# Substitutions in a minibinder against a DUF433 domain-containing protein

Target sequence: MSKDELLARISVDPGVCFGKPCITGHRIWVSLVLDLLAAGWSHREILDNYPGLDDADVLVCIAYGAEMTHTSPGQRPGVASFHQPGPERA

Starting minibinder: SHEIIDRIFPEEKIERFLKELSGKEVIKRLKDLASEAIDEFRSSTTISDRTKKNAIQVLETYIYNLSAMRSNKEAIRILHNGFMREISEALNQ

The predicted pose of the binder on its target:
């Protein structure tokens, strides 16, 4: 799954999570998953603790965090992930 | 405002829950406290409608995150610390 496909799994809807990134289909904060990883939790430990999530959900949180280190504030991947800009379809 | 959150979620109360209760019971207590906070925001006459909406959305998301997790106490603490950061940001808007 490409980085863009992974990032399509993150929502930043102002009406759901106060505009903070959440995993699409869940109201689980991306920051929670990243905080668990930073505390030394493994991928499997996170999935055991949140059995509604799958492997792709954890990977997408990592991809979101990585994208934040590459992207200017005006181009958040979560917002862009709900549409396909023209060049990407060509 | 911050006063509601500071009164309902004081650090010493949360630490006592984590020390003295099972993880399952901590989750229940935190969900009950979050529900009380929602009720207080809804009934406030001094907080703007926008701030109420923002705070309630964070509180509802916190309840959802608590409900979706198993009862590991370290995970509960990490979630709670993140929630306190998010609710503080919502109240500063």
């Amino acid at each position: 799954m490409s980085k863009d496909e992974l990032l399509a799994r993150i929502s930043v809807d102002p009406g759901v999570c106060f505009g903070k990134p959440c995993i699409t289909g869940h109201r689980i904060w991306v920051s929670l998953v990243l905080d668990l990883l930073a505390a030394g939790w493994s991928h499997r430990e996170i999935l055991d603790n949140y059995p509604g999530l799958d492997d792709a959900d954890v990977l997408v949180c990592i991809a979101y965090g990585a994208e934040m280190t590459h992207t200017s504030p005006g181009q958040r991947p979560g917002v862009a992930s709900f549409h396909q800009p023209g060049p990407e379809r060509a | 405002s911050h006063e509601i959150i500071d009164r309902i979620f004081p650090e010493e109360k949360i630490e006592r829950f984590l020390k003295e209760l099972s993880g399952k019971e901590v989750i229940k207590r935190l969900k009950d406290l979050a529900s009380e906070a929602i009720d207080e925001f809804r009934s406030s006459t001094t907080i703007s409608d926008r701030t109420k909406k923002n705070a309630i959305q964070v509180l509802e998301t916190y309840i959802y995150n608590l409900s979706a997790m198993r009862s590991n106490k370290e995970a509960i603490r990490i979630l709670h610390n993140g929630f306190m950061r998010e609710i503080s940001e919502a109240l500063n808007q």

All structures and binding effects here are computed, not measured, and may be mistaken.

## P10→A

Binder P10 lies in a loop and makes no lasting contact with the target. What does alanine change?

Prediction: The modelled interaction is essentially unchanged. Alanine also stays clear of the target, and the starting design remains the baseline.

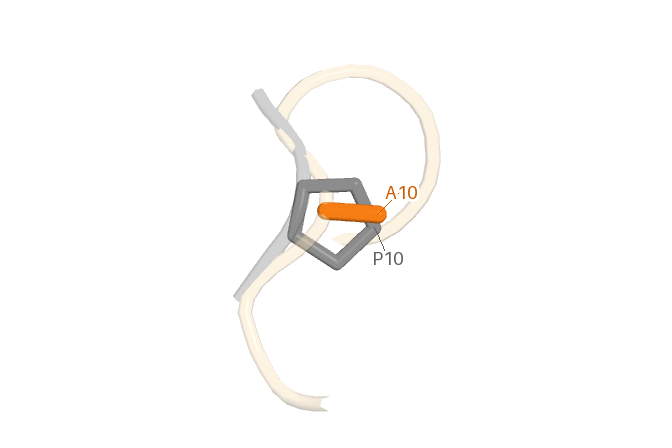
P10→A has no target residue near enough to draw; close-ups show old side chains in gray, new ones in orange and target residues in blue. Throughout, dashed lines are the polar contacts of just the one model drawn; a bond that most other predictions lack is treated as absent in the text.

## L79→F + F83→L

In binder helix 5, L79 touches target W29 and L32, and F83 touches W29. What if they trade side chains?

Prediction: Predicted binding is much weaker. F79 keeps both partners, but L83 only grazes W29, and helix 4 loses hydrogen bonds. Shape seems to matter as well as hydrophobicity.

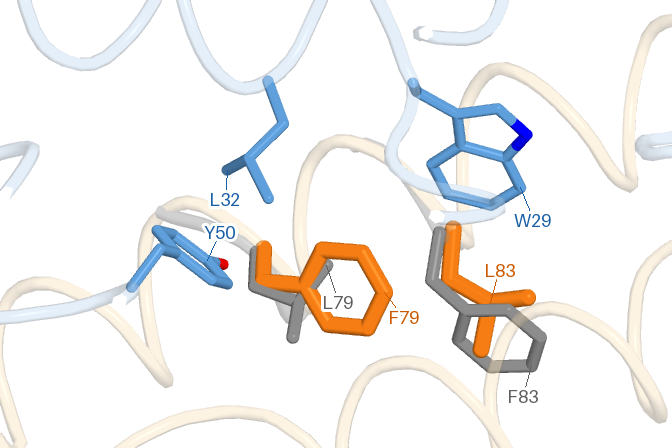
L79→F + F83→L with target W29, L32 and Y50.

## Y62→F + G82→L

Binder Y62, in helix 4, rests against target W29; G82, in helix 5, has no steady partner. How do phenylalanine and leucine fare?

Prediction: The modelled interaction gets stronger, making this variant the baseline. F62 hardly reaches W29, while L82 meets target W29, S31 and L32. Leucine plausibly fills space that glycine leaves empty, though neither substitution is tested alone.

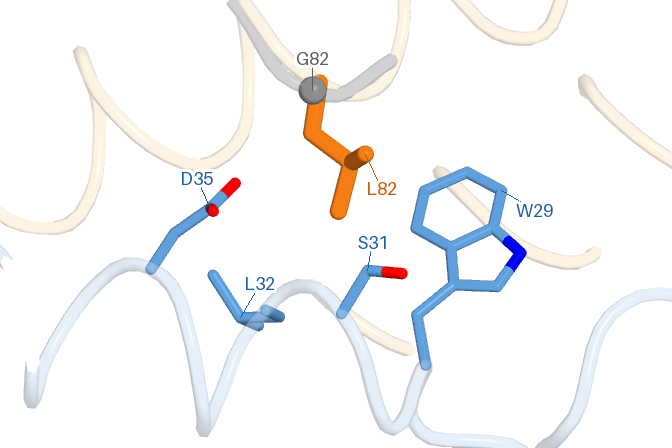
G82→L with target W29, S31, L32 and D35.

## R70→Y + E74→L

Binder loop residue R70 touches target N49 and P51 and hydrogen-bonds to the D48 and N49 backbones. In helix 5, E74 hydrogen-bonds to target W41. Are they replaceable?

Prediction: The predicted effect is strongly negative. The bonds to D48 and W41 vanish while the other contacts persist. Lost polar pairing may contribute, as leucine cannot accept tryptophan's hydrogen bond.

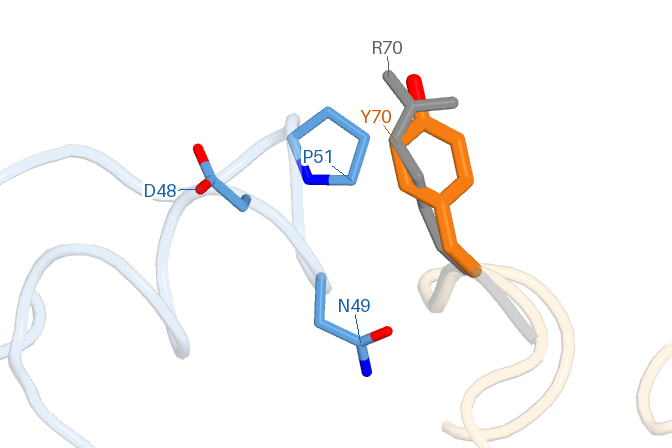
R70→Y with target D48, N49 and P51.

## E74→Q + E86→Q

Binder E74 bonds to target W41, while E86, also in helix 5, touches target W29 and forms a salt bridge with K20. Do their charges matter?

Prediction: Predicted binding holds level, and the baseline stays. Q74 keeps the hydrogen bond, and Q86 still touches both partners without the salt bridge. Neither charge appears essential.

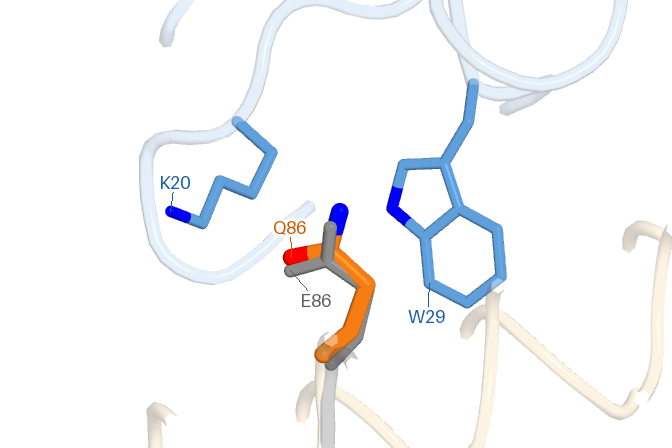
E86→Q with target K20 and W29.

## M69→L + A90→L

Binder M69, in the loop, lies against target Y50; A90, in helix 5, lies against target F18. What does leucine do at both?

Prediction: The modelled interaction weakens. Both leucines keep those partners, although binder E86 loses target W29. The contacts offer no clear explanation.

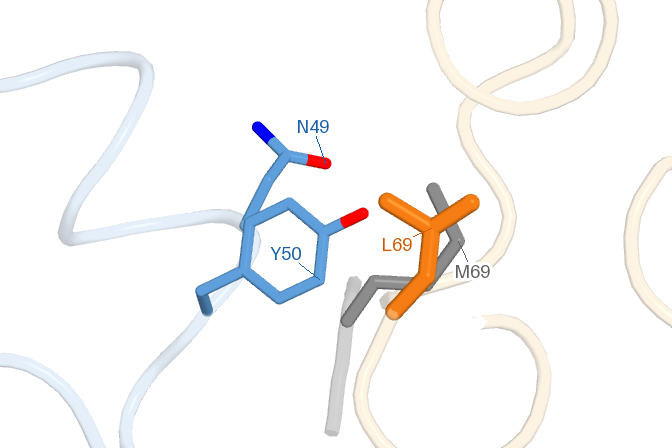
M69→L with target N49 and Y50.

## T61→D + N65→S

In binder helix 4, T61 hydrogen-bonds to target R27 and touches W29. N65 bonds to the backbone of both and touches target I28. What follows from aspartate and serine?

Prediction: The predicted effect is negative. D61 gains a salt bridge with R27 and a bond to the target C17 backbone, but S65 loses I28 and the W29 bond. Serine may be too short to replace asparagine, and aspartate may be costly to bury.

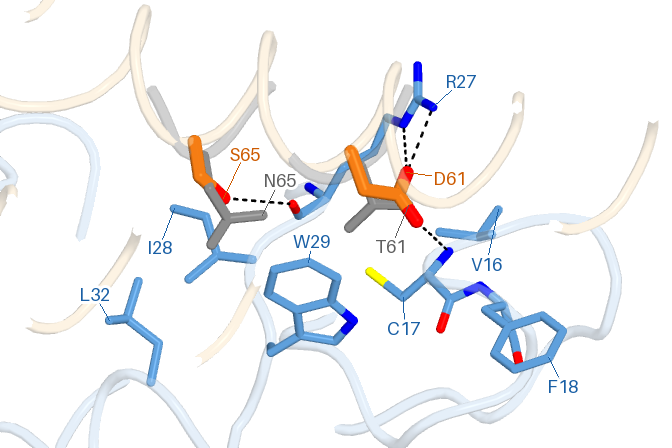
T61→D + N65→S with target C17, R27, I28 and W29.

## N54→S + E89→L

Binder N54, in helix 4, touches target F18, and E89, in helix 5, forms a salt bridge with target K20. How does this pair of changes compare?

Prediction: Predicted binding is weaker. S54 retains F18, but L89 scarcely meets K20, and binder Q57 loses its bond to target G15. The missing charge pair is one plausible cause.

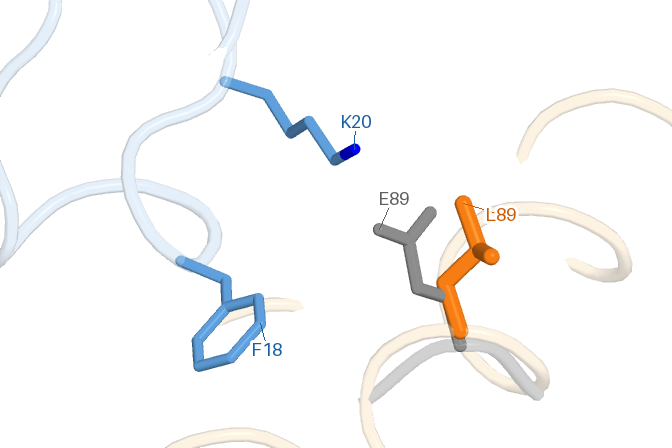
E89→L with target F18 and K20.

## A90→Q

Binder A90 sits against target F18. What happens with a longer, polar side chain?

Prediction: The modelled interaction gets much weaker. Q90 only brushes F18, and helix 4 loses contacts with target F18, G15 and W29. Together with the leucine variant, this suggests that the position suits a small residue.

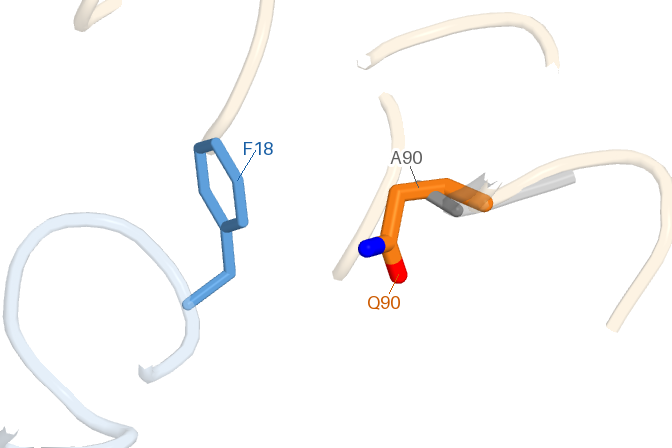
A90→Q with target F18.

## L82→Y + E86→D

Binder L82 touches target W29, S31 and L32, and E86 touches W29 and pairs with K20. What comes of enlarging one and shortening the other?

Prediction: Predicted binding falls sharply. Y82 adds a hydrogen bond to S31 and D86 keeps the salt bridge, yet D86, V58 and N65 of the binder all lose interactions with W29. Disturbed packing around that ring probably outweighs the new bond.

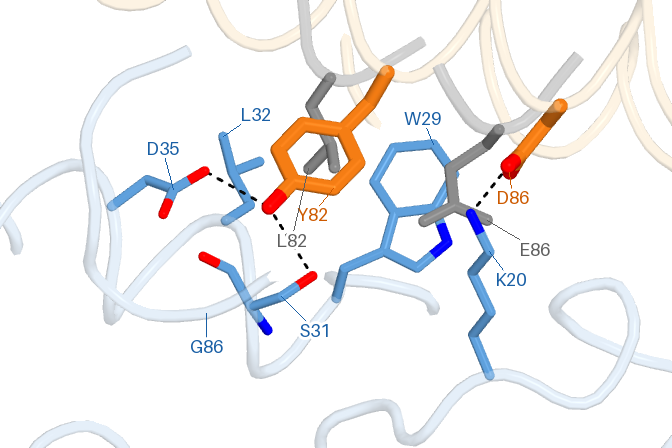
L82→Y + E86→D with target K20, W29, S31 and L32.

## A68→M + E86→I

Binder A68, in helix 4, touches target I28, while E86 spans target K20 and W29. How do methionine and isoleucine perform?

Prediction: The predicted effect is positive, and the variant becomes the baseline. M68 reaches target Y50; I86 gives up the salt bridge but touches F18, K20 and W29. Better nonpolar cover of the aromatic rings may be responsible, through either substitution or both.

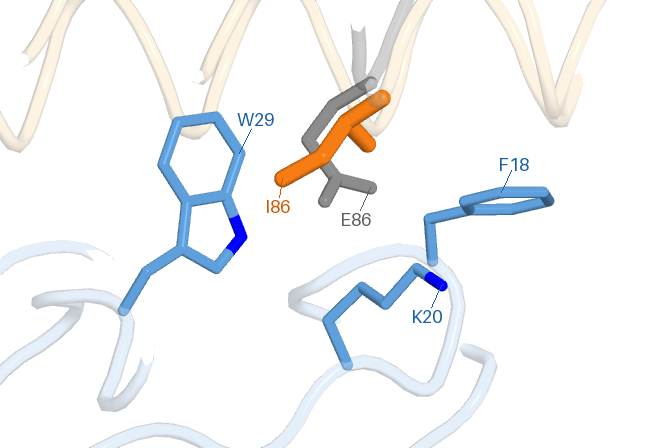
E86→I with target F18, K20 and W29.

## R70→V

Binder R70 bonds to the target D48 and N49 backbones and touches P51. Is valine enough?

Prediction: Predicted binding stays about the same, so the baseline keeps arginine. V70 loses the D48 bond but retains P51 and the N49 bond, which runs backbone to backbone. The D48 bond therefore seems dispensable, and unlikely to explain the R70→Y + E74→L result alone.

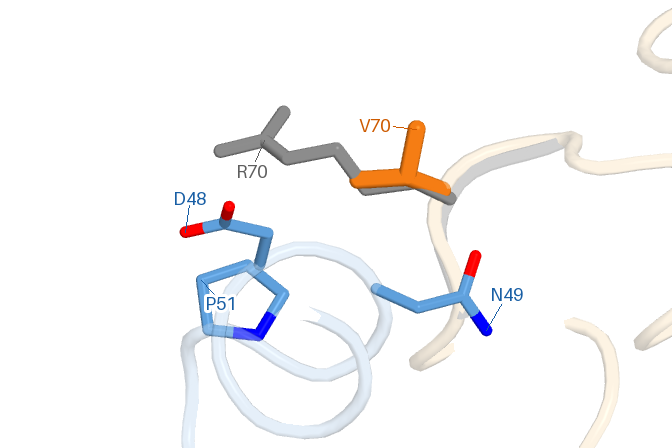
R70→V with target D48, N49 and P51.

## F62→A + I86→M

Binder F62 skims target W29, and I86 touches target F18, K20 and W29. What do alanine and methionine bring?

Prediction: The modelled interaction gets weaker. A62 does contact W29, but M86 loses F18. Flexible methionine may fit less snugly than isoleucine, or removing the ring may loosen the binder's own packing.

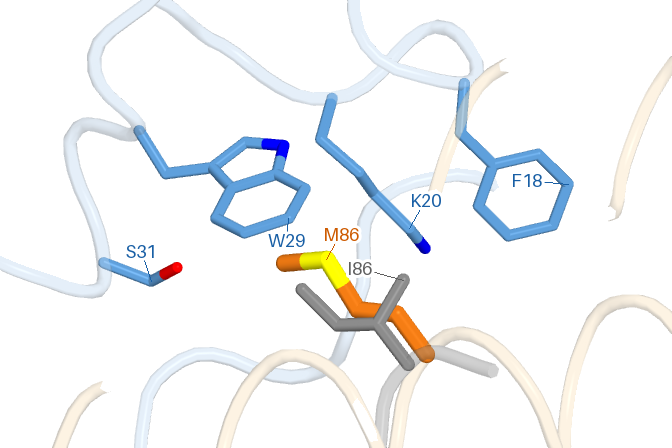
I86→M with target F18, K20, W29 and S31.

## M69→S

Binder M69 rests against target Y50. What does a small polar residue do in this loop?

Prediction: Predicted binding is stronger, and this becomes the baseline. S69 keeps Y50 and hydrogen-bonds to target N49, while binder Y64 gains a bond to the target H26 backbone. A compact hydroxyl group seems to suit this partly polar spot, perhaps helping helix 4 settle.

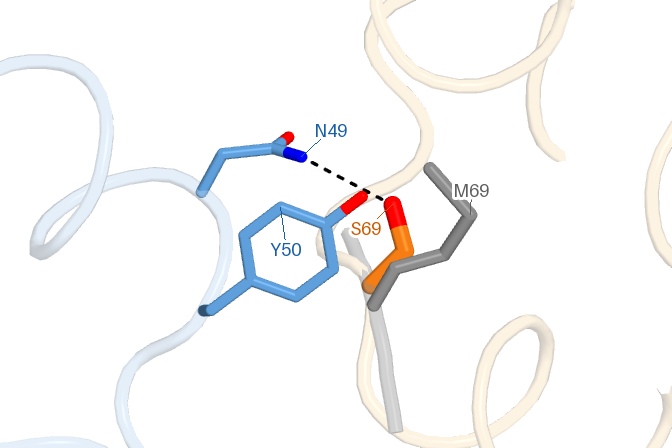
M69→S with target N49 and Y50.

## R70→L + E89→K

Binder R70 contacts target N49 and P51, and E89 pairs with target K20. What results from leucine and a reversed charge?

Prediction: The predicted effect is negative. L70 preserves the loop contacts, but K89 puts a positive charge beside K20. Since valine is tolerated at position 70, repulsion is the likelier cause, though it is not isolated.

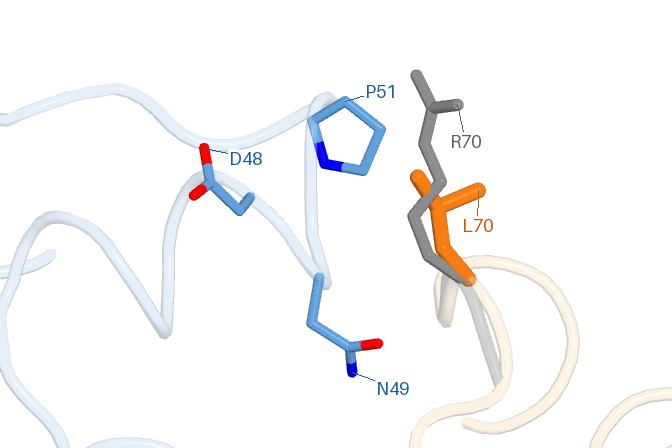
R70→L with target D48, N49 and P51.

## T61→D + N65→S on the current baseline

Binder T61 now touches target C17 and W29, while N65 still touches I28 and bonds to the R27 and W29 backbones. How does the pair behave here?

Prediction: The modelled interaction is far weaker. The binder's placement is too uncertain to read contacts from, but the direction matches the earlier result.

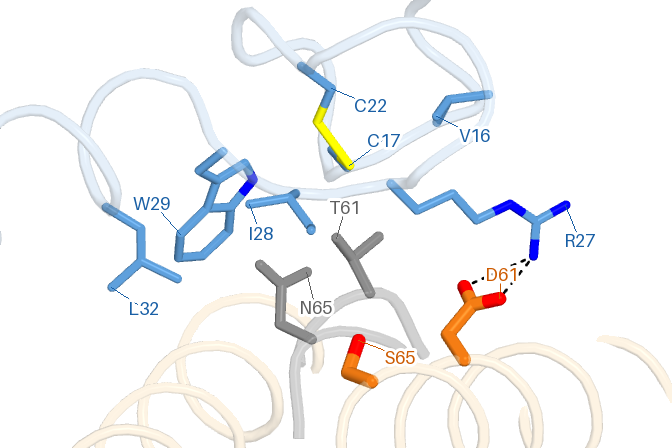
T61→D + N65→S with target C17, R27, I28 and W29.

## Q57→M + L79→F

Binder Q57, in helix 4, hydrogen-bonds to the target G15 backbone, and L79 touches target W29 and L32. What do methionine and phenylalanine offer?

Prediction: The predicted effect is strongly negative, with no reliable binding arrangement. Methionine cannot reproduce the amide's hydrogen bonding, and phenylalanine may crowd position 79, as in the earlier swap. Both explanations are tentative.

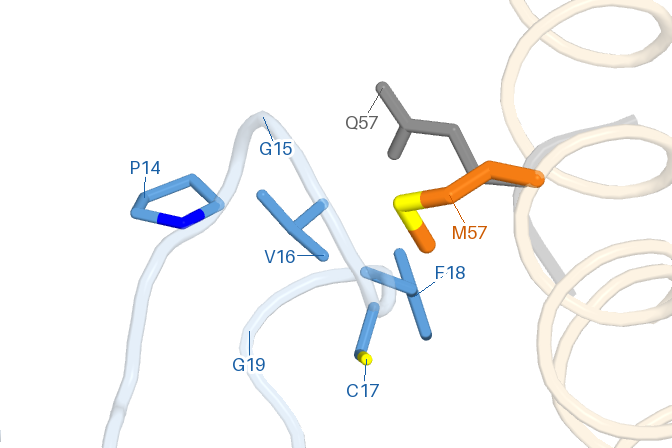
Q57→M, overlaid on the baseline's pose, with target G15, V16 and F18.

## N54→G + S69→H

Binder N54 touches target F18, while S69 bonds to target N49 and touches Y50. How do glycine and histidine compare?

Prediction: Predicted binding is much weaker. H69 hydrogen-bonds to both N49 and Y50, but G54 nearly loses F18. Glycine may destabilize helix 4, or histidine may be too bulky; extra hydrogen bonds guarantee little.

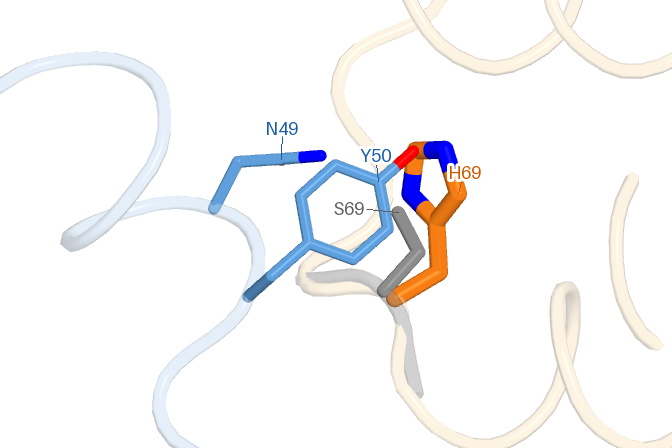
S69→H with target N49 and Y50.

## The resulting design

The best design carries Y62→F + A68→M + M69→S + G82→L + E86→I. Its predicted binding is far stronger than the starting design's, and its interface is modelled with confidence.

Final sequence: SHEIIDRIFPEEKIERFLKELSGKEVIKRLKDLASEAIDEFRSSTTISDRTKKNAIQVLETFIYNLSMSRSNKEAIRILHNLFMRIISEALNQ

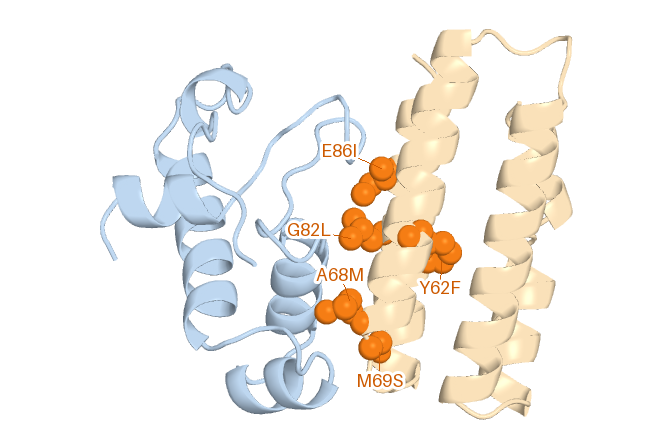
The final complex, with the target pale blue, the binder pale orange and the substituted side chains as orange spheres.

## What this target wants

The predictions favor close nonpolar packing around target W29, supplied by binder V58, T61, F62, L79, L82, F83 and I86. Leucine at 82 and isoleucine at 86 belong to the favored variants, as does methionine at 68, which finally rests against target I28. Beside target F18, position 90 appears to need a small side chain such as alanine.

They also favor keeping the polar anchors: binder Q57 and N65 amides against the target backbone, a small serine at 69 for target N49, a hydrogen-bond acceptor at 74 for W41, and glutamate at 89 for K20. Binder position 70 bonds through its backbone and accepts arginine or valine.

The predictions disfavor glutamine at 90. With less certainty, because the substitutions come in pairs, they also argue against aromatic rings at 79 or 82, aspartate at 61 with serine at 65, glycine at 54 and a positive charge facing target K20.